Nanobody side chains at the surface of a Knr4/Smi1-like protein

The target was a Knr4/Smi1-like domain-containing protein from Bacillota, possibly a single domain of the full protein. Its binding site spanned helices, strands and loops, and mixed nonpolar side chains with acidic ones.

Target sequence: MSFNLMSLQAMEKSKGYFQNRNALLTEFPEYFTDEDIEEMKDERIKPYLFNKKWIPFAEYCDSCFLMLDFDPAKEGKEGQIICYIHDPDEVIYAAESLTKLIEGIMEEIE

Starting binder, a nanobody of 113 residues: QVQLQESGGGLVQPGGSLRLSCAASGTLFSLHTMGWYRQAPGKERELVASILLFRKTKYAESVEGRFTISRDNVKNTLYLQMNSLKPEDTAMYYCRDEDLESWGQGTQVTVSS

Predicted starting complex, target first:
Amino acid sequence: MSFNLMSLQAMEKSKGYFQNRNALLTEFPEYFTDEDIEEMKDERIKPYLFNKKWIPFAEYCDSCFLMLDFDPAKEGKEGQIICYIHDPDEVIYAAESLTKLIEGIMEEIE
Amino acid sequence: QVQLQESGGGLVQPGGSLRLSCAASGTLFSLHTMGWYRQAPGKERELVASILLFRKTKYAESVEGRFTISRDNVKNTLYLQMNSLKPEDTAMYYCRDEDLESWGQGTQVTVSS
């Protein structure tokens, strides 16, 4: 698994373009049916596509961003790591913290 | 090292159903491409289904419409729901983590009348 940390300038540009607004999944019915939203449901992540408190910090592949989540859902934890994926657009849970993400990566290479 | 453990295999009559499970020990399960493979006696191991993330799935032509791959990222578990089973589905079924290139030990599925 290979990650590229984003520069502060890249983080600022990415946040400004994609995540300088709050937008629920239900606001995009041309991309998400009610069934899609139910299947994507994770009680740790609020059902947004974009959230101002989701801070991208790394790219994991050409179409995936790792983000710090400072607005978690009820079962989530502030500072948890989530992943935004293009094609199809998805937001999924990755780890409960940056520390746990790093520990998981180390586990994989051992 | 991440470990994979399959379960849910068994003997079933044609037309029946089984659900296979694969428990993964790693903490980054949600980020990995996972797949189910099978190997019948005397044949090469073949891909049955794969799932990238949540919604990007692929199926072998022989099982499409009958089998469904899914995952539970809270329980770190991969599933294969097998419906309308046929004798030609008889095989050892293996779970694979495509990113780590690691295999489970396999679970036997036998479809016979």

Every structure and binding effect described here was predicted by computation, not measured.

In the starting model, the binder's CDR1 loop placed Leu28 against the target's last helix and Leu31 against its strands, while Ser30 and His32 made hydrogen bonds. In CDR2, Leu53 rested on target Ile85, Phe54 on target Glu39 and Met40, and Arg55 paired with target Asp36. Leu100 of CDR3 met target Glu108. Residues are numbered sequentially along each chain, not by an antibody scheme. Each design made one swap in the baseline, the best binder up to that point.

1. Edited by T27S, the binder was predicted to bind the target more strongly. Thr27 in CDR1 had only grazed target Ala94, Lys100, Gly104 and Glu107, whereas serine formed a hydrogen bond to Glu107. Losing the methyl group may have let the hydroxyl turn toward that carboxylate. CDR2 also gained contacts: Leu52 with target Ile85, Leu53 with target Glu90, and a hydrogen bond from Lys56 to the backbone of target Asp87. This design became the baseline.

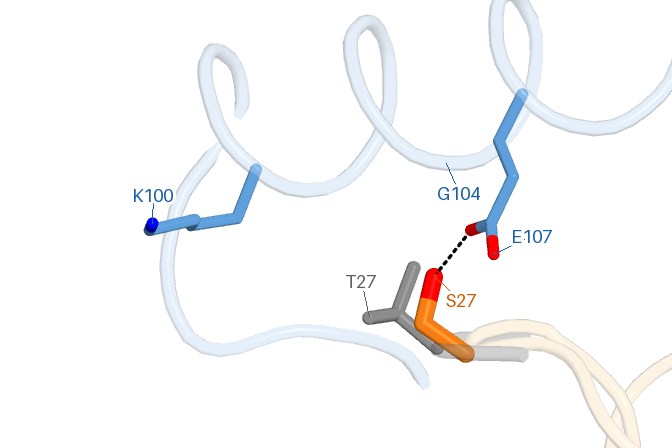
T27S beside target Lys100, Gly104 and Glu107, with the old side chain gray, the new one orange and target residues blue. Throughout, dashed lines are the polar contacts of just the one model drawn; the text follows the consensus of the predictions, so the two can differ.

2. Following L31A, the target was predicted to be bound far worse than by the baseline. Leu31 in CDR1 had nestled among target Met1, Tyr60, Leu66, Cys83 and Ala94. The alanine design could not be placed reliably, so its contacts were unknown, but a methyl group was probably too small for this largely nonpolar pocket. Leucine stayed.

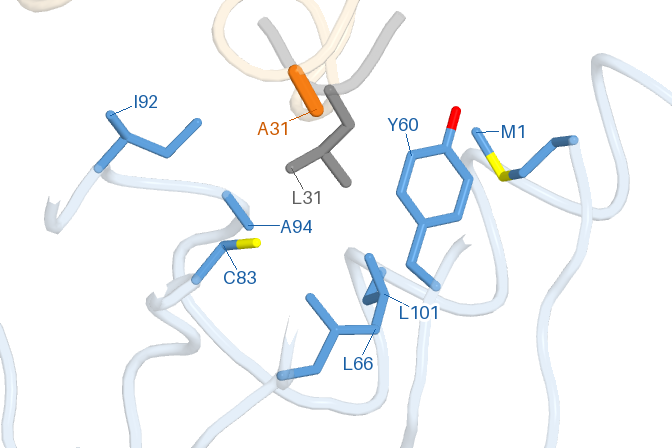
L31A among target Met1, Tyr60, Leu66, Cys83 and Ala94.

3. F54L: predicted binding improved over the baseline. In that baseline, Phe54 of CDR2 lay against target Ile92 and hydrogen-bonded through its backbone to target Glu90, and leucine did the same. The new contact was next door, where binder Arg55 reached target Met40. The smaller side chain may have left the arginine room to settle. The swap was carried forward with T27S.

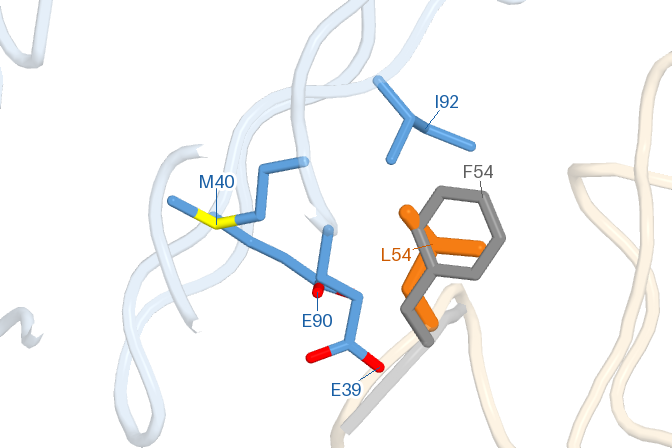
F54L with target Glu39, Met40, Glu90 and Ile92.

4. The binder was altered by L53G, and its predicted grip on the target tightened. Leu53 in CDR2 had pressed on target Cys83, Ile85, Glu90 and Ile92, while glycine hardly reached the surface. Binder Leu52 also lost target Cys61, but binder Lys56 gained a hydrogen bond to the backbone of target His86. Glycine's flexibility may have let the loop sit more comfortably, outweighing the lost packing. L53G joined the baseline.

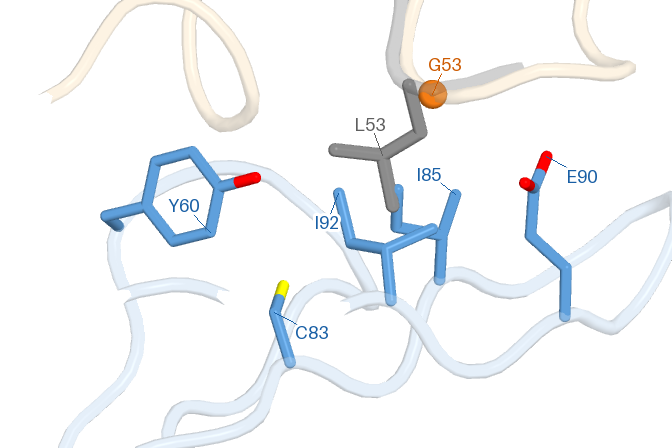
L53G with target Tyr60, Cys83, Ile85, Glu90 and Ile92.

5. With L31Y, the binder was expected to bind less strongly. Tyrosine kept target Tyr60 and Cys83 and reached Leu101, but gave up Met1, Leu66, Ala94 and the bond from its own backbone to Tyr60. The large, polar-tipped ring probably could not sit as leucine had. Binder Leu54 also left target Ile92, and new contacts from binder Gln1, Val2 and Asp99 did not compensate. The swap was dropped.

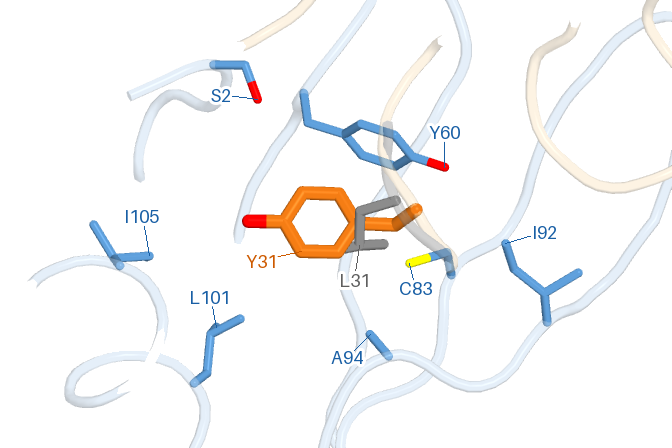
L31Y with target Tyr60, Cys83, Ala94 and Leu101.

6. After H32K, the target was modelled as bound about as well as by the baseline. His32 in CDR1 had touched target Met1 and Glu108 and hydrogen-bonded to the latter. Lysine kept Met1 and formed a salt bridge with Glu108, apparently an even trade of polar interactions. Binder Leu28 exchanged target Glu108 for Met1, and binder Gln1 gained a backbone bond with target Glu107. Histidine was retained.

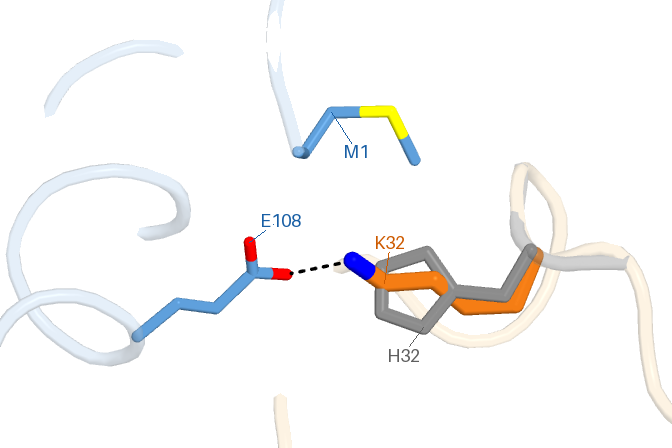
H32K beside target Met1 and Glu108.

7. R55P: computed binding deteriorated sharply against the baseline. Arg55 in CDR2 had stretched along target Phe32, Met40, Pro88 and Glu90, with a salt bridge to Asp36 and a hydrogen bond from its backbone to Glu90. Proline held no lasting contact, and binder Leu52 and Leu54 lost their packing too. Proline has neither a charge nor a backbone NH, and its ring may have distorted the loop. Arginine stayed.

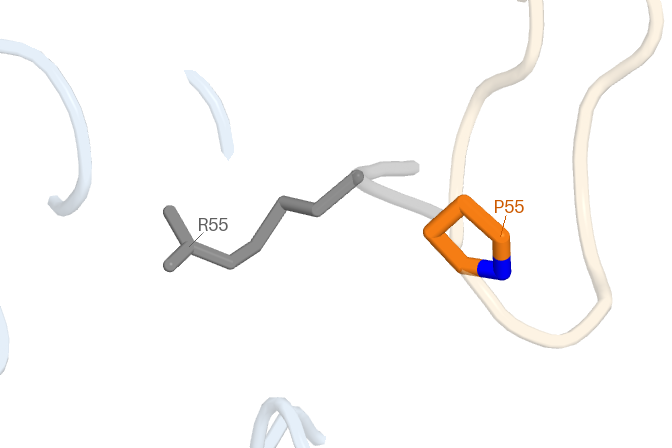
R55P, with the old binder laid onto the new pose.

8. The binder was changed by L28F, and its modelled grip loosened greatly. Like Leu28 in CDR1, phenylalanine lay on target Leu101, Gly104, Ile105 and Glu108, so its own contacts did not explain the loss. Binder Leu31 did lose target Leu66, suggesting that the bulkier ring disturbed the seating of CDR1. The baseline was unchanged.

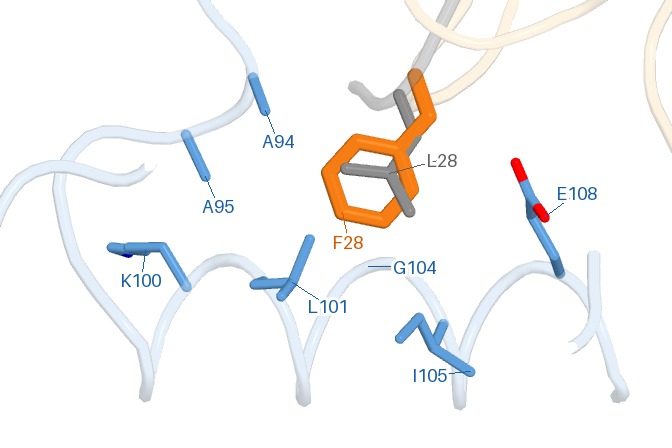
L28F with target Leu101, Gly104, Ile105 and Glu108.

9. Carrying L52S, the binder was predicted to bind less strongly. Leu52 in CDR2 had rested on target Ile85, whereas serine merely brushed target Glu90. Binder Lys56 lost its bonds to the target backbone and binder Leu31 lost target Met1, although binder His32 gained target Tyr60 and binder Asp99 gained target Cys61. The leucine's nonpolar contact probably helped hold CDR2 in place, and it was kept.

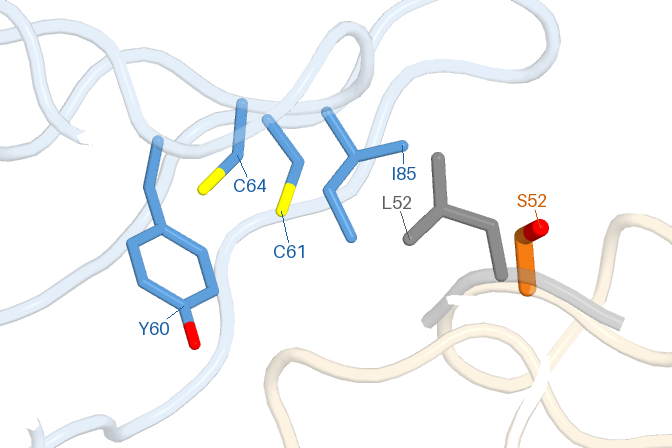
L52S with target Tyr60, Cys61, Cys64 and Ile85.

10. Following S30P, the target was expected to be bound about as well as by the baseline. Ser30 in CDR1 had hydrogen-bonded to the backbone of target Tyr93, while proline only skimmed Ile92 and Tyr93. Binder Leu31 gained target Phe3, binder Asp99 gained target Met1, and binder Leu28 lost target Leu101. The serine's bond seemed dispensable, but the swap was not adopted.

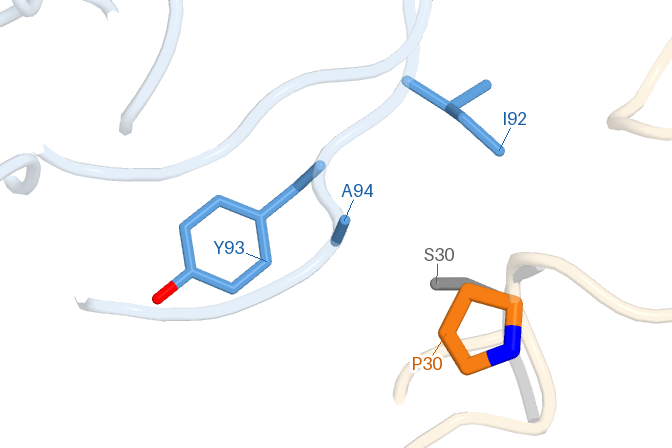
S30P beside target Ile92, Tyr93 and Ala94.

11. L31G: predicted binding fell far below the baseline. Glycine kept only a faint contact with target Tyr60, losing the leucine's packing and its backbone hydrogen bond. Binder His32 now leaned on target Tyr60 and bonded to it, without rescuing the design. As with alanine, an unfilled pocket was the likely cause, and the swap was discarded.

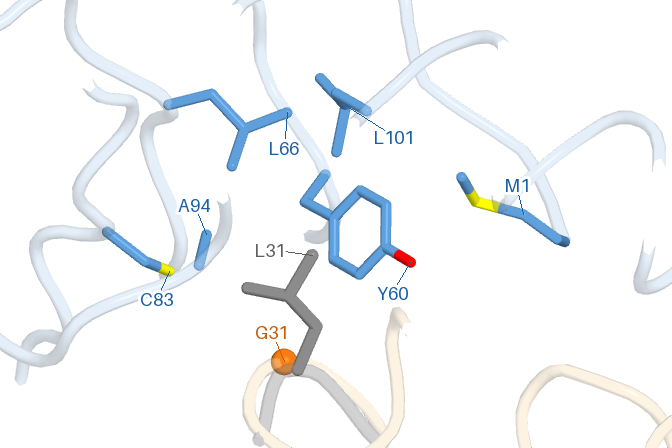
L31G among target Met1, Tyr60, Leu66, Cys83 and Ala94.

12. The binder was altered by L52N, and its computed grip became much looser. Asparagine lost target Ile85 and found no stable partner, and the pose shifted. Binder Leu31 traded target Met1 and Leu66 for Ile92, binder Leu54 lost its bond to target Glu90, and binder His32 gained target Tyr60. Like serine, the polar amide seemed a poor partner for an isoleucine surface. Leu52 remained.

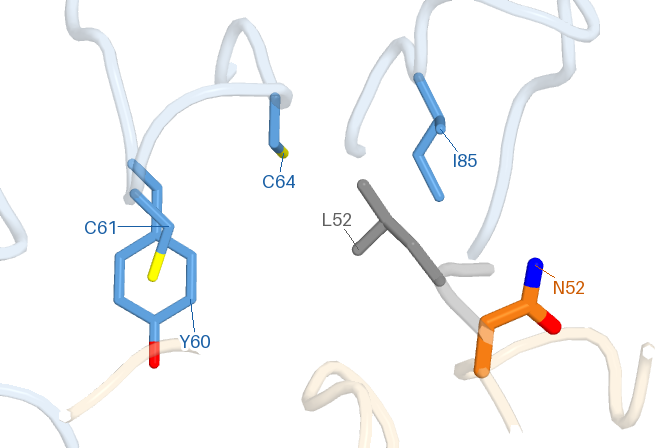
L52N with target Tyr60, Cys61, Cys64 and Ile85.

13. Edited by S30A, the binder was predicted to bind about as strongly as before. Alanine lost the hydrogen bond to the backbone of target Tyr93 and sat lightly by Ile92 and Tyr93. No other contact changed, making this cleaner evidence that the hydroxyl added little, perhaps because water could serve the same backbone group. The baseline kept serine.

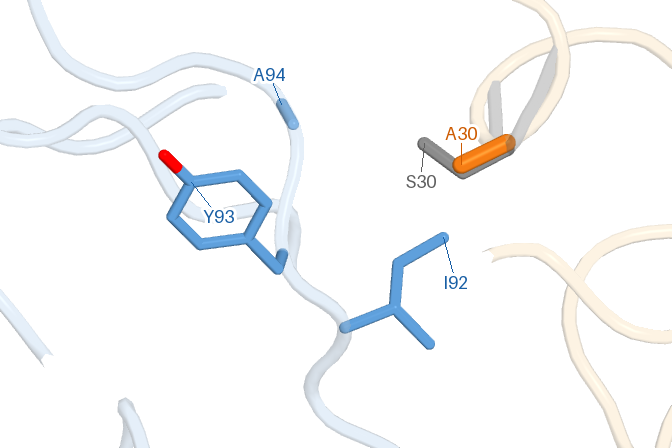
S30A beside target Ile92, Tyr93 and Ala94.

14. After S30N, the target was modelled as bound roughly as well as by the baseline. Asparagine preserved the hydrogen bond to the backbone of target Tyr93, while binder Leu54 slipped off target Ile92. Position 30 thus appeared to accept modest side chains whether or not they made that bond. The swap was not carried forward.

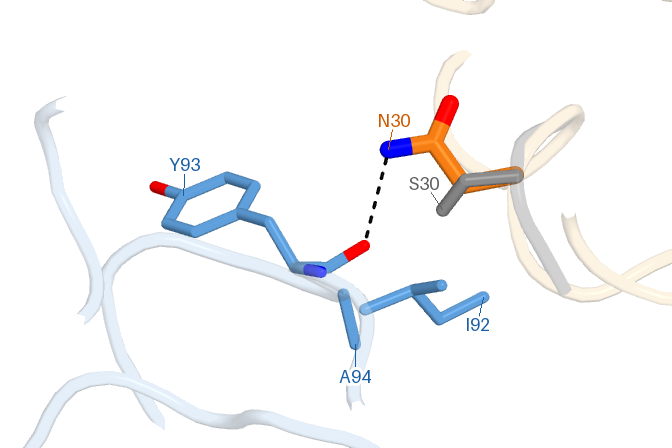
S30N beside target Ile92, Tyr93 and Ala94.

15. L31S: computed binding deteriorated greatly against the baseline. Serine retained the bond from its backbone to target Tyr60 but none of the leucine's packing. Binder Leu52 gained target Cys64, and binder Leu54 lost target Ile92. Since the backbone bond survived, the value of Leu31 probably lay mainly in its nonpolar side chain, which was kept.

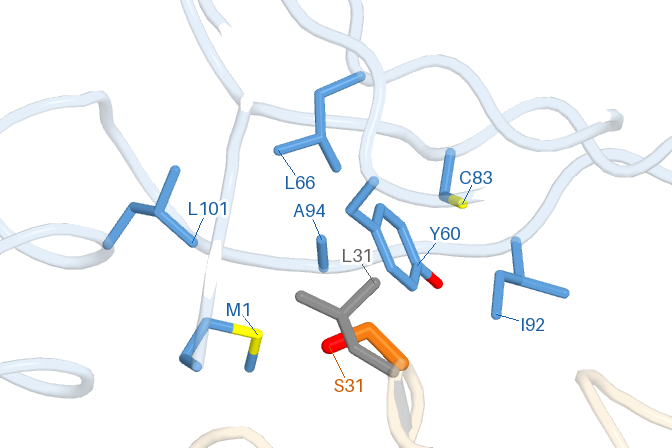
L31S among target Met1, Tyr60, Leu66, Cys83 and Ala94.

16. The binder was changed by R55G, and its predicted grip loosened. Glycine kept its backbone bond to target Glu90 but lost the salt bridge to Asp36 and all the arginine's packing. Binder Leu31 lost target Met1 and binder Leu54 lost target Ile92, while binder His32 gained target Tyr60. The surviving backbone bond may explain why glycine cost less than proline. Arg55 was retained.

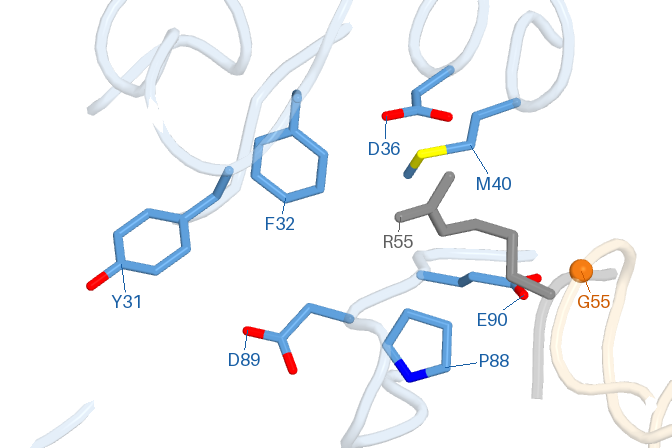
R55G with target Phe32, Asp36, Met40, Pro88 and Glu90.

17. With K56Y, the binder was expected to bind less strongly. Lys56 in CDR2 had lain on target Pro88 and hydrogen-bonded to the backbone of target His86 and Asp87. Tyrosine kept only the Pro88 contact. A flexible chain ending in an amine probably suited this loop's backbone carbonyls better than a rigid ring did. The swap was dropped.

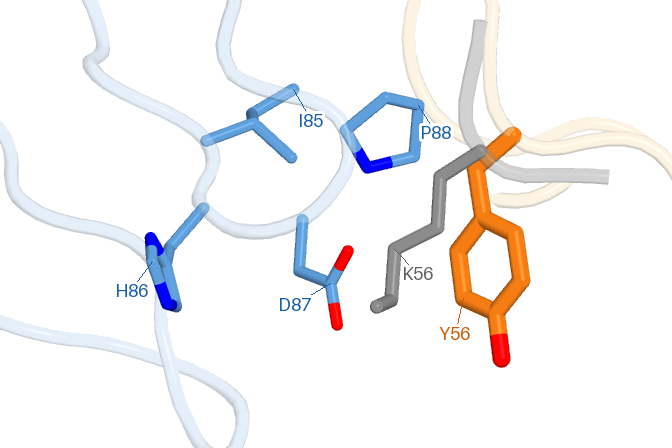
K56Y with target Ile85, His86, Asp87 and Pro88.

18. Following L28G, the target was predicted to be bound far worse than by the baseline. Leucine had covered target Leu101, Gly104, Ile105 and Glu108, whereas glycine scarcely reached Glu108. With no side chain, target Gly104 probably left a shallow hollow on the helix that the binder needed to fill. Leu28 stayed.

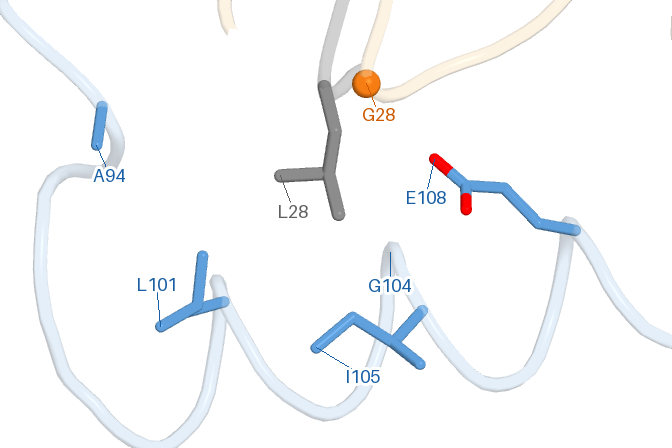
L28G with target Leu101, Gly104, Ile105 and Glu108.

19. L28K: modelled binding dropped far below the baseline. Lysine still lay on target Gly104 and Glu108, and added hydrogen bonds to the backbone of target Ala94 and from its own backbone to Glu108. However, it lost target Leu101 and Ile105. Binder Ser30 lost its bond, and binder Leu31 lost target Leu66 and Cys83. A charged tip apparently could not replace nonpolar packing here, and the swap was discarded.

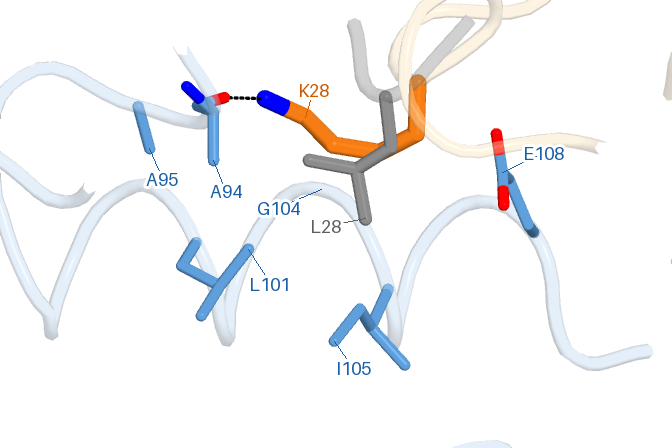
L28K with target Ala94, Leu101, Gly104, Ile105 and Glu108.

The best design combined T27S, F54L and L53G. It was predicted to bind far better than the starting nanobody, and its interface was modelled with confidence.

Final sequence: QVQLQESGGGLVQPGGSLRLSCAASGSLFSLHTMGWYRQAPGKERELVASILGLRKTKYAESVEGRFTISRDNVKNTLYLQMNSLKPEDTAMYYCRDEDLESWGQGTQVTVSS

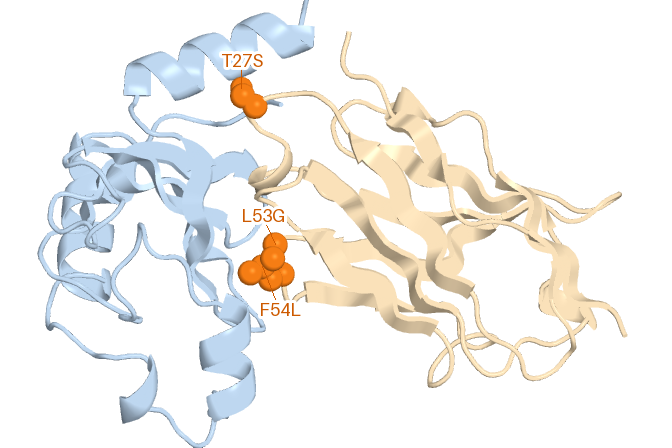
The whole final complex, with the target pale blue, the binder pale orange and side chains that differ from the start as orange spheres.

The predictions favored an interface carried by two CDR1 leucines: Leu28 on the target helix around Leu101 and Ile105, and Leu31 in the target pocket around Tyr60, Leu66 and Cys83. Every smaller, polar or aromatic replacement tried at these positions did worse. Nearby in the binder, serine was preferred to threonine at 27, position 30 was tolerant, and either histidine or lysine at 32 could partner target Glu108.

In CDR2, the predictions favored nonpolar Leu52 against target Ile85, glycine over leucine at 53 and leucine over phenylalanine at 54. They also favored long basic side chains, with Arg55 reaching target Asp36 and Lys56 bonding to the backbone of target His86 and Asp87. The changes they argued against most strongly were shrinking either CDR1 leucine, or giving the binder a ring or positive charge at 28, asparagine at 52 or proline at 55.